The binder covers a patch of helices and adjoining loops on a carrier domain-containing protein from Gammaproteobacteria. Acidic side chains dot this surface, with hydrophobic and aromatic ones between them. All structures and binding outcomes described here are computed, not measured.

The target sequence: MGLDAVEFIISIEKHYSITLPDEDLEGLAVVGNFVVYVANACEMQNGNEIEFEEVYETVKCFLYRDFNIPANEINLKSHFVNDLGMG

The starting design, an antibody Fv: VH: EVQLVESGGGLVQPGGSLRLSCAASGFTSSNYFIHWVRQAPGKGLEWVGAILPKLGYTNYADSVKGRFTISADTSKNTAYLQMNSLRAEDTAVYYCARLQLYGRYFSLLYWGQGTLVTVSS VL: DIQMTQSPSSLSASVGDRVTITCRASQVIDYSVAWYQQKPGKAPKLLIYAATKLQSGVPSRFSGSGSGTDFTLTISSLQPEDFATYYCQQGDFISFTFGQGTKVEIK

This is the structural model for those sequences.
């Protein structure tokens, strides 16, 4: 992931008060996999049960805010790099 | 205790329809995915499709796409597999299973005992 | 889509033997591999997740290894209760693919 992806990851970490290790992120290039991972990280690290739907909306919000990617171009099968251009 | 129980299997003629149910209990999280996996007699496991019940988001194997529909009633903690235009090759034991999350890894830890669907003239 | 190919399709072995089952993905996979055991008339049981990690309650004679496209399930000393069919699997949050299975018969 490039510098833009680092900022996105930091924003997610800050928003949920979690840590997303780089070694885990290498395999999470699909939006749905990332959303599921983040929701699980919230529960495992903080005991904070957050619904997948809320995490998905947050991810879409940050992608629009920080990368100008419209929500209607994002679905759970979107690839961050290949489909959404976050290289 | 997590439990999944399938029901609704039976004998049906080719071209017919049948609806299977997967009743889930013992989950402590509202975040879950239900997967349907089938196994024809003497054959291997074949993934059929899945649903995230809260979002209604679904995906299907090519072999059933357009004929099978997965839905859920979250008030009953139940997922459904609606099977239409059934063929002899759809004869199988149908399992439902729940996605297990461990970090970035995905597996099926909890399985029901299966319900038999026989498609025969 | 990613295809999973298991080898062999069946084998016969004696109690105490070391048994190795392989699974090959059609491309380098970003998702973990899981291994399942299935006995006749029963639902599959998860043995190994994340290619190498043993599920709780699974005997330590089961182990997994591999990376990239090639993955292996090993039973270090086959026991009579290990008569079963074994499946590898890969997938993500919303889709899965199973290998065709390997039937292990105890002589």
């Amino acid at each position: 992931m490039g510098l833009d992806a680092v900022e996105f990851i930091i924003s997610i970490e800050k928003h949920y008060s979690i840590t997303l290790p780089d070694e885990d992120l290498e395999g999470l290039a699909v939006v749905g996999n990332f959303v599921v991972y983040v929701a699980n990280a919230c529960e495992m690290q903080n005991g904070n049960e957050i619904e997948f739907e809320e995490v998905y909306e947050t991810v879409k919000c940050f992608l629009y805010r920080d990368f100008n990617i419209p929500a209607n171009e994002i679905n759970l099968k979107s690839h961050f790099v290949n489909d959404l251009g976050m290289g | 205790e997590v439990q999944l129980v399938e029901s609704g299997g039976g004998l049906v003629q080719p071209g017919g329809s049948l609806r299977l149910s997967c009743a889930a209990s013992g989950f402590t999280s509202s975040n879950y995915f239900i997967h349907w996996v089938r196994q024809a007699p003497g054959k291997g496991l074949e993934w059929v499709g899945a649903i995230l019940p809260k979002l209604g988001y679904t995906n299907y194997a090519d072999s059933v796409k357009g004929r099978f529909t997965i839905s859920a009633d979250t008030s009953k903690n139940t997922a459904y597999l609606q099977m239409n235009s059934l063929r002899a090759e759809d004869t199988a034991v149908y399992y439902c299973a729940r996605l297990q999350l461990y970090g970035r890894y995905f597996s099926l830890l909890y399985w029901g005992q299966g319900t038999l669907v026989t498609v025969s003239s | 889509d990613i295809q999973m190919t298991q080898s062999p399709s069946s084998l016969s072995a004696s109690v105490g033997d070391r048994v190795t089952i392989t699974c090959r993905a059609s491309q380098v996979i970003d998702y973990s591999v899981a291994w399942y055991q299935q006995k006749p008339g029963k639902a599959p049981k998860l043995l190994i997740y994340a290619a190498t990690k043993l599920q709780s309650g699974v005997p330590s004679r089961f182990s997994g290894s591999g990376s990239g496209t090639d993955f292996t399930l090993t039973i270090s000393s086959l026991q009579p209760e290990d008569f079963a069919t074994y499946y590898c699997q890969q997938g993500d949050f919303i889709s899965f693919t199973f290998g065709q299975g390997t039937k292990v018969e105890i002589k």

Heavy-chain residues carry the prefix H:, light-chain residues L:, and target residues none. Numbering runs sequentially along each chain. Each variant is made from the running best and compared with it.

## Variant 1: H:52

Changing H:Leu52 to Val, in CDR-H2, is predicted to be beneficial, and becomes the running best. Both side chains pack against the target's Phe52. The shorter, branched valine may fit the ring more comfortably, though the contacts themselves show no difference.

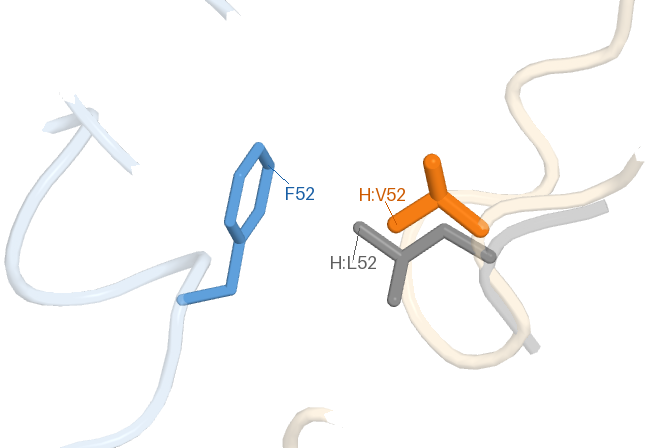
H:Leu52 to Val beside Phe52, with the old side chain gray, the new one orange and the target blue. Each close-up shows one of several predicted models, with close polar atoms joined by dashes; the text follows the consensus of the predictions, so the two can differ.

## Variant 2: H:55 and H:104

H:Leu55 to Asp with H:Arg104 to Lys is expected to give a weaker binder. In CDR-H3, lysine keeps arginine's packing on Asp24, Leu28 and Tyr37 and adds a hydrogen bond to the Glu23 backbone. In CDR-H2, aspartate loses leucine's contact with Tyr56 and puts a negative charge near Glu53, the likelier problem.

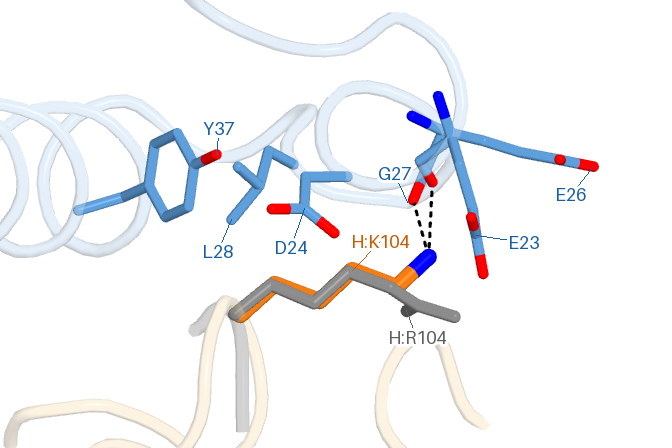
H:Arg104 to Lys near Glu23, Asp24, Leu28 and Tyr37.

## Variant 3: H:33, H:57 and L:94

Together, H:Phe33 to Asn, H:Tyr57 to Phe and L:Ile94 to Asn are predicted to be strongly deleterious. Previously, H:Phe33 in CDR-H1 lay against Val36 and Phe52, H:Tyr57 against Leu76 and Lys77, and L:Ile94 grazed Lys77. Two hydrophobic residues turning polar could matter, but the variant cannot be placed reliably on the target.

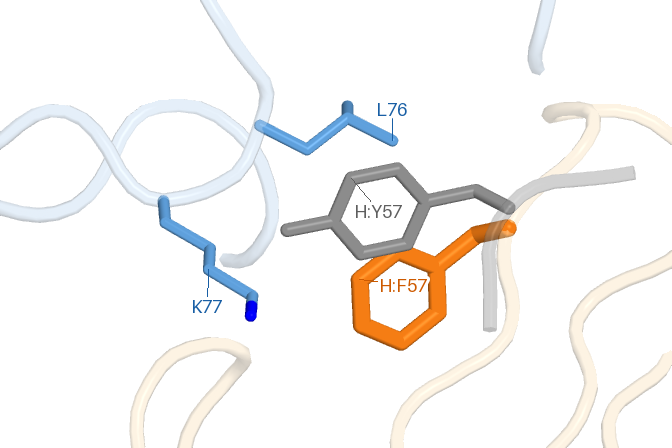
H:Tyr57 to Phe beside Leu76 and Lys77.

## Variant 4: H:100 and H:101

With H:Gln100 to Trp and H:Leu101 to Val, both in CDR-H3, the design is expected to be a stronger binder, and both changes are kept. Valine packs on Val36 and Asn40 as leucine did, while neither residue at H:100 holds a lasting target contact. The contacts leave the gain unexplained.

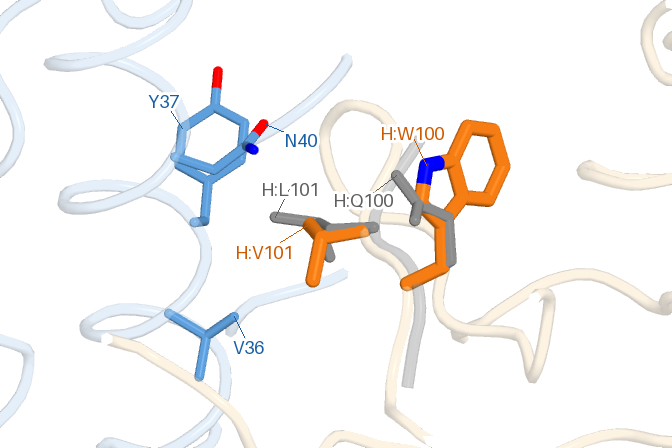
H:Leu101 to Val and H:Gln100 to Trp, with Val36, Tyr37 and Asn40.

## Variant 5: H:59, H:106 and L:93

A much weaker binder is expected from H:Asn59 to Ser, H:Phe106 to Arg and L:Phe93 to Tyr. H:Asn59 only brushed Lys77, but the phenylalanines, from CDR-H3 and CDR-L3, both covered Asn33 and Val36. Adding a charge and a hydroxyl there may disrupt close packing, although no dependable binding geometry emerges to check this.

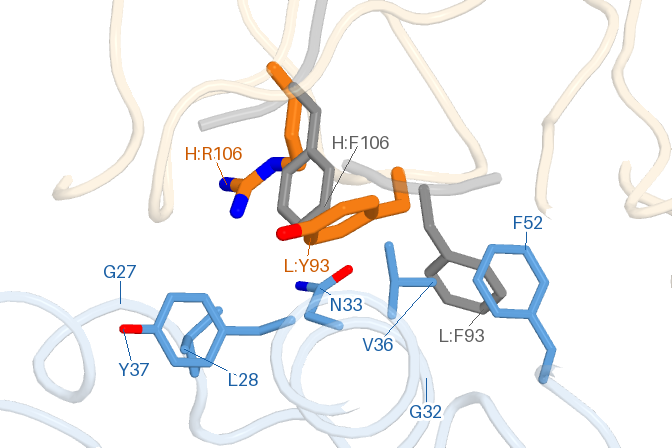
L:Phe93 to Tyr and H:Phe106 to Arg around Gly32, Asn33 and Val36.

## Variant 6: H:30 and L:93

H:Ser30 to His plus L:Phe93 to Ala is predicted to be highly deleterious. Histidine, in CDR-H1, skims Glu51 just as serine did. Alanine keeps the backbone hydrogen bond to Asn33 but gives up the ring's packing on Gly32, Asn33, Val36 and Leu76. H:Val52 and H:Leu55 also leave Phe52, suggesting that the ring steadies the wider interface.

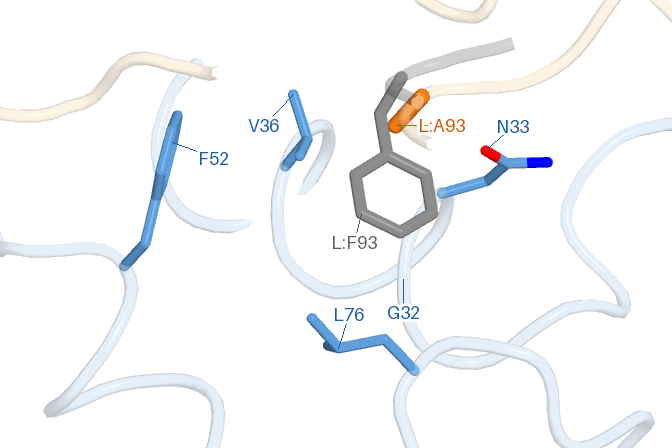
L:Phe93 to Ala facing Gly32, Asn33, Val36 and Leu76.

## Variant 7: H:30, L:31 and L:92

Combining H:Ser30 to Arg, L:Tyr31 to Thr and L:Asp92 to Thr is expected to make a far weaker binder. Arginine forms salt bridges with Glu49 and Glu51. However, CDR-L1 loses the tyrosine's hydrogen bonds and packing at Gly27 and Asn33, and L:92 in CDR-L3 loosens from Asn33. The light-chain losses apparently outweigh the new charge pairs.

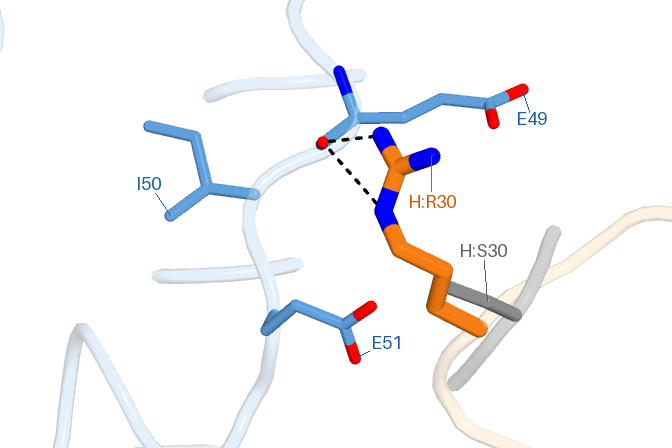
H:Ser30 to Arg beside Glu49, Ile50 and Glu51.

## Variant 8: H:28, H:55 and H:57

The set H:Thr28 to Leu, H:Leu55 to Ile and H:Tyr57 to His is predicted to be deleterious. H:28 stays on the fringe of Glu49, and histidine still meets Leu76. Isoleucine retains Phe52 and Glu53 but misses Tyr56, so side-chain shape may count at H:55 as well as hydrophobicity.

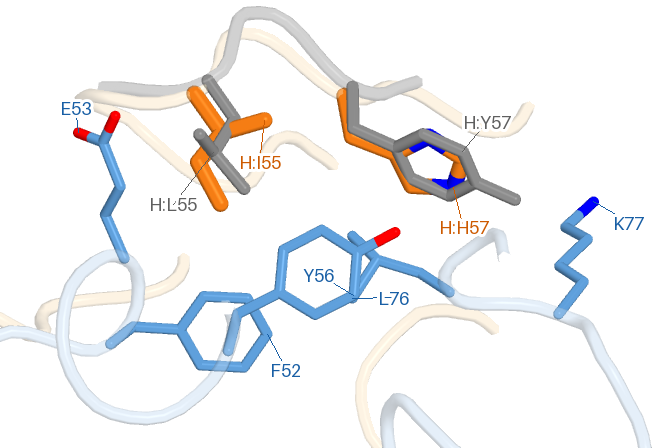
H:Leu55 to Ile and H:Tyr57 to His, with Phe52, Glu53, Tyr56 and Leu76.

## Variant 9: H:55, H:106 and L:93

H:Leu55 to Lys, H:Phe106 to Leu and L:Phe93 to Ser yield what is expected to be a much weaker binder. Both rings over Asn33 and Val36 disappear, along with the leucine against Phe52, Glu53 and Tyr56. Losing so much hydrophobic packing may explain why the modelled complex is uncertain.

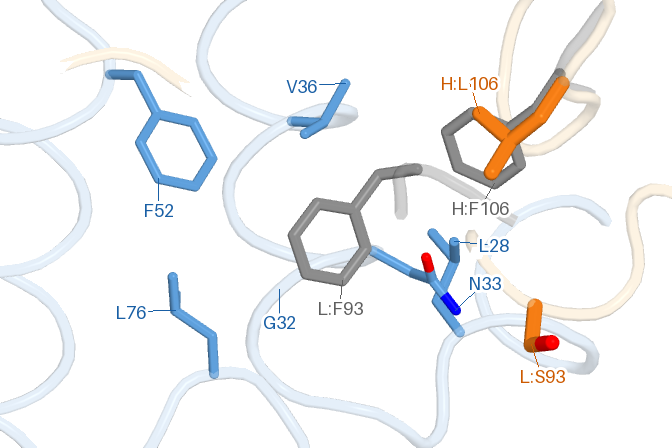
L:Phe93 to Ser and H:Phe106 to Leu near Asn33 and Val36, with the variant overlaid on the earlier design's pose.

## Variant 10: H:57, H:59 and H:104

For H:Tyr57 to Ile, H:Asn59 to Asp and H:Arg104 to Glu, the predicted effect is strongly deleterious. Isoleucine holds on to Leu76, and aspartate gains a salt bridge with Lys77. Glutamate, though, loses the hydrogen bond that arginine makes to the Glu23 backbone in the running best, and sits near Asp24. Repulsion between the two acids is a plausible cause.

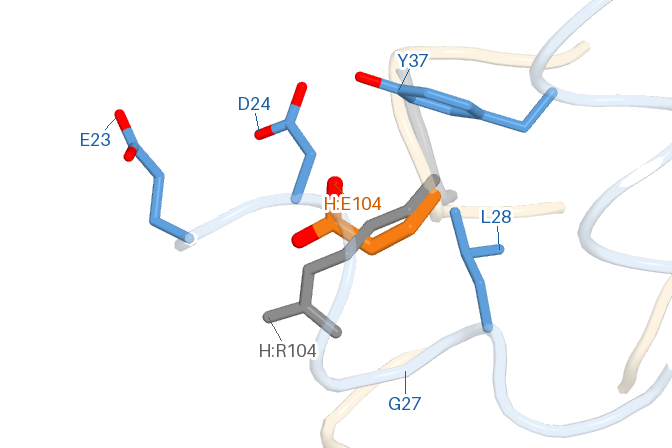
H:Arg104 to Glu near Glu23, Asp24 and Leu28.

## Variant 11: H:29, H:104 and H:106

Making H:Ser29 to Tyr, H:Arg104 to Ser and H:Phe106 to Leu is expected to produce a far weaker binder. H:29 loses its faint contact with Glu43 and Glu49. Serine at H:104 hydrogen-bonds to the Asp24 backbone but offers no positive charge, and leucine hardly reaches Asn33 and Val36. L:Tyr31 also loses its hydrogen bonds, so the smaller CDR-H3 residues may unsettle their neighbours.

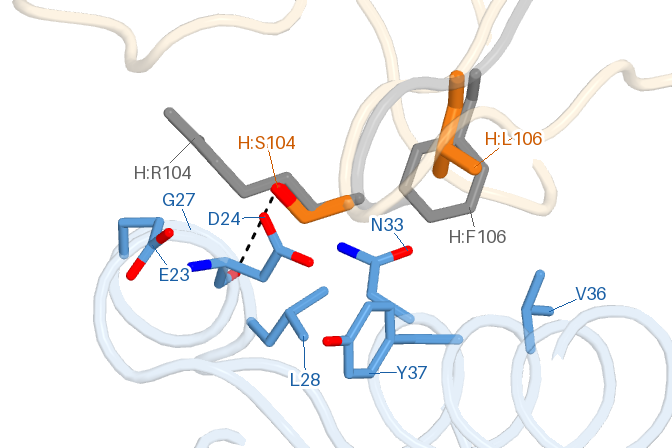
H:Arg104 to Ser and H:Phe106 to Leu, with Asp24, Leu28, Asn33 and Val36.

## Variant 12: H:29, H:33 and H:106

H:Ser29 to Arg, H:Phe33 to Met and H:Phe106 to Gly are jointly predicted to be very deleterious. Arginine could suit nearby Glu43 and Glu49, but two rings that touched Val36 are gone, and glycine leaves no side chain to fill the gap. With the binder's position uncertain, the cause remains open.

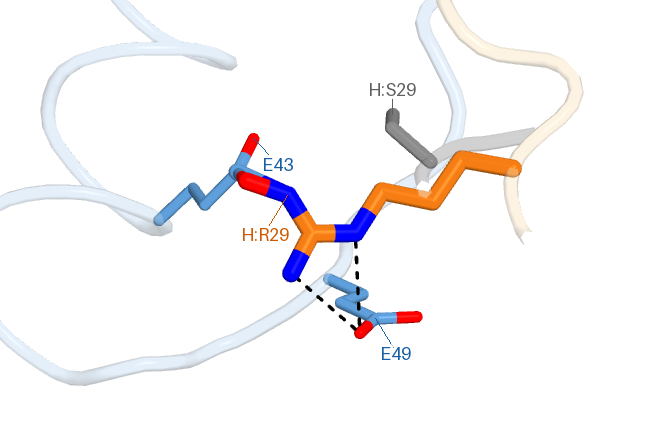
H:Ser29 to Arg near Glu43 and Glu49.

## Variant 13: H:30, L:93 and L:94

With H:Ser30 to Ala, L:Phe93 to Leu and L:Ile94 to Tyr, a much weaker binder is expected. Tyrosine adds backbone hydrogen bonds with Gly32 and Leu76 to isoleucine's contact with Lys77. Yet L:Leu93 falls short of Leu76, L:Tyr31 lets go of Gly27, and H:30 leaves Glu51. The added bonds seem a poor exchange for the original fit.

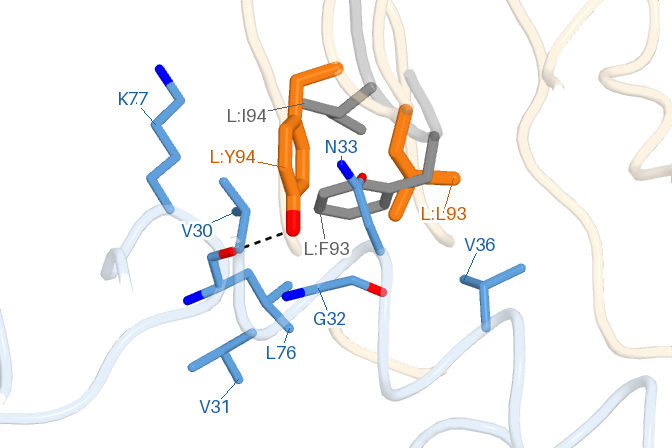
L:Phe93 to Leu and L:Ile94 to Tyr among Gly32, Asn33, Val36, Leu76 and Lys77.

## Variant 14: H:30, H:33 and L:96

The combination of H:Ser30 to Arg, H:Phe33 to Val and L:Phe96 to Met is predicted to be beneficial, and becomes the running best. Arginine forms a salt bridge with Glu51, while its backbone and H:Ser29 hydrogen-bond to Glu49. Valine only grazes Phe52, and L:96 has no persistent target contact before or after. The acidic loop plausibly supplies the gain, though no change is isolated, and the H:33 ring appears dispensable here.

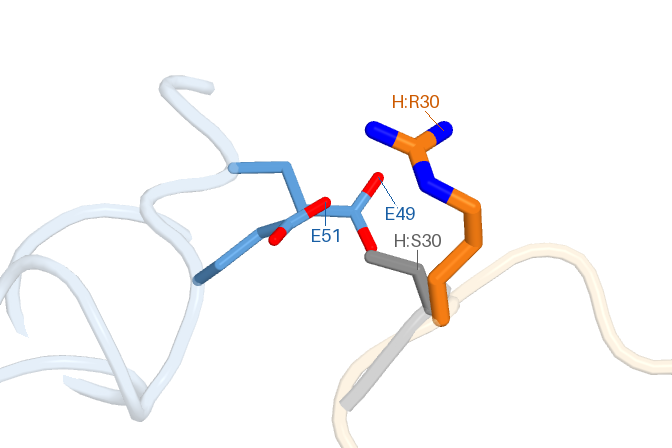
H:Ser30 to Arg beside Glu49 and Glu51.

## Variant 15: H:33 and L:92

Pairing H:Val33 to Thr with L:Asp92 to Thr is predicted to be highly deleterious. H:33 remains at the edge of Phe52, now with a polar hydroxyl, while L:92 largely withdraws from Asn33. Variant 7 shares the L:92 change, which casts suspicion on it without ruling out H:33.

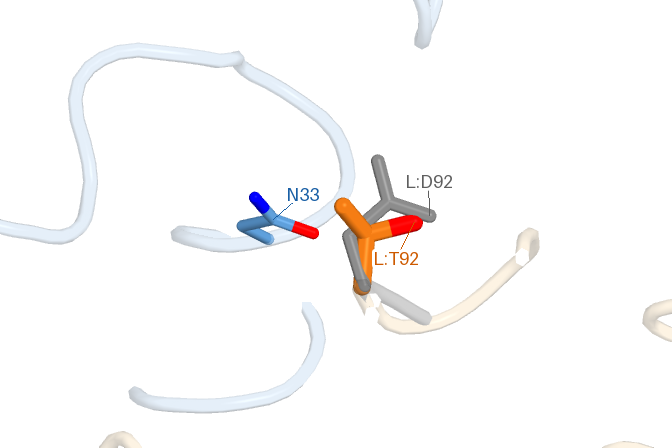
L:Asp92 to Thr beside Asn33.

## Variant 16: H:55 and H:103

H:Leu55 to Ile alongside H:Gly103 to Asp is expected to give a far weaker binder. Isoleucine again loses Tyr56. Glycine lay close to Asp24, Tyr37 and Asn40, whereas aspartate keeps none of these contacts. Its bulk or charge may shift CDR-H3, since H:Trp100 now meets Asn40 and Met44.

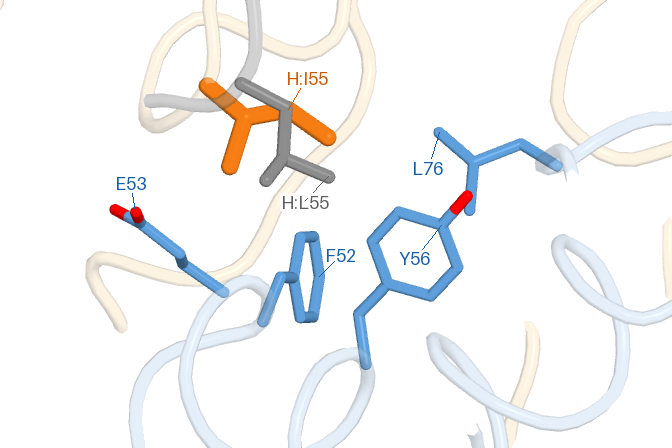
H:Leu55 to Ile near Phe52, Glu53 and Tyr56.

## Variant 17: H:32, H:99 and H:104

A strongly deleterious effect is predicted for H:Tyr32 to Met, H:Leu99 to Tyr and H:Arg104 to Ala. H:32 stays marginal to Phe52, and the new tyrosine packs more fully on Val36. Alanine abandons Asp24 and Leu28, probably because it lacks arginine's reach and charge, and a new hydrogen bond from H:Tyr105 to Asp24 does not appear to compensate.

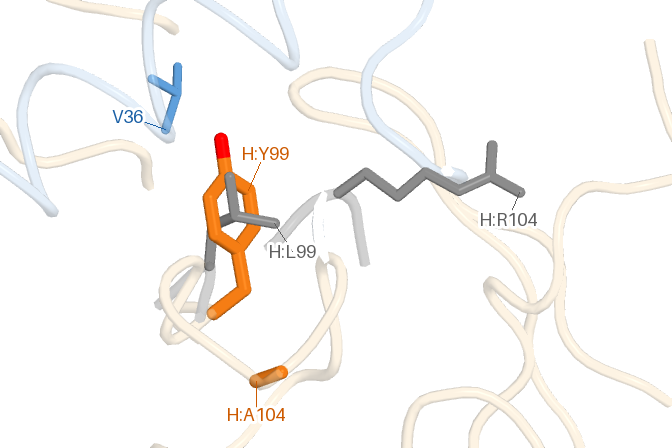
H:Arg104 to Ala and H:Leu99 to Tyr, with Val36 and the old binder overlaid on the new pose.

## Variant 18: H:54, H:105 and L:31

Introducing H:Lys54 to Ser, H:Tyr105 to Phe and L:Tyr31 to Arg is expected to give a stronger binder, and all three changes are kept. H:54 surrenders its salt bridge with Glu51, and the other two positions have no lasting target contact before or after. The benefit may be indirect: H:Arg104 gains a salt bridge with Asp24, a hydrogen bond to the Glu23 backbone and packing on Tyr37.

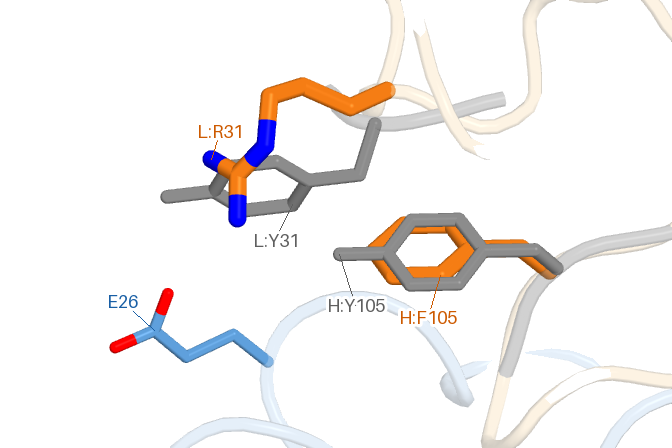
L:Tyr31 to Arg and H:Tyr105 to Phe, with Glu26.

## What this target wants

Variant 18 is the best design overall. It accumulates the changes from variants 1, 4, 14 and 18, has a confidently modelled interface, and is expected to be a much stronger binder than the start.

Its sequence: VH: EVQLVESGGGLVQPGGSLRLSCAASGFTSRNYVIHWVRQAPGKGLEWVGAIVPSLGYTNYADSVKGRFTISADTSKNTAYLQMNSLRAEDTAVYYCARLWVYGRFFSLLYWGQGTLVTVSS VL: DIQMTQSPSSLSASVGDRVTITCRASQVIDRSVAWYQQKPGKAPKLLIYAATKLQSGVPSRFSGSGSGTDFTLTISSLQPEDFATYYCQQGDFISMTFGQGTKVEIK

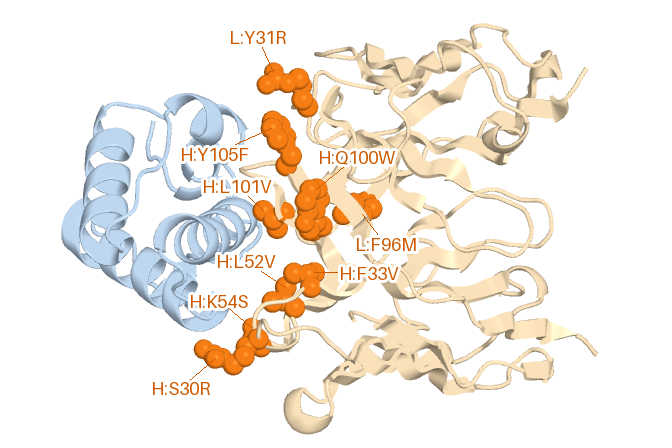
The final complex, with the target pale blue, the binder pale orange and the side chains that differ from the start as orange spheres.

The predictions favor a hydrophobic centre flanked by positive charge, though most positions were only changed in combination. In the centre, they favor phenylalanines at L:93 and H:106 over Asn33 and Val36, with valines at H:52 against Phe52 and at H:101 against Val36 and Asn40. Leucine at H:55 reaches Tyr56, and tyrosine at H:57 covers Leu76 and Lys77.

On the flanks, they favor arginine at H:30 for the Glu49 and Glu51 loop, and at H:104 for Asp24 and its neighbours. H:Asn31 keeps its hydrogen bonds to the Ile50 and Phe52 backbone, while L:Asp92 packs on Asn33 and pairs with Lys77.

They disfavor acids at H:55, H:103 and H:104, a shorter side chain at H:104, threonine at L:92, and the replacements tried for either central phenylalanine. A new salt bridge or hydrogen bond is not enough when these core contacts suffer.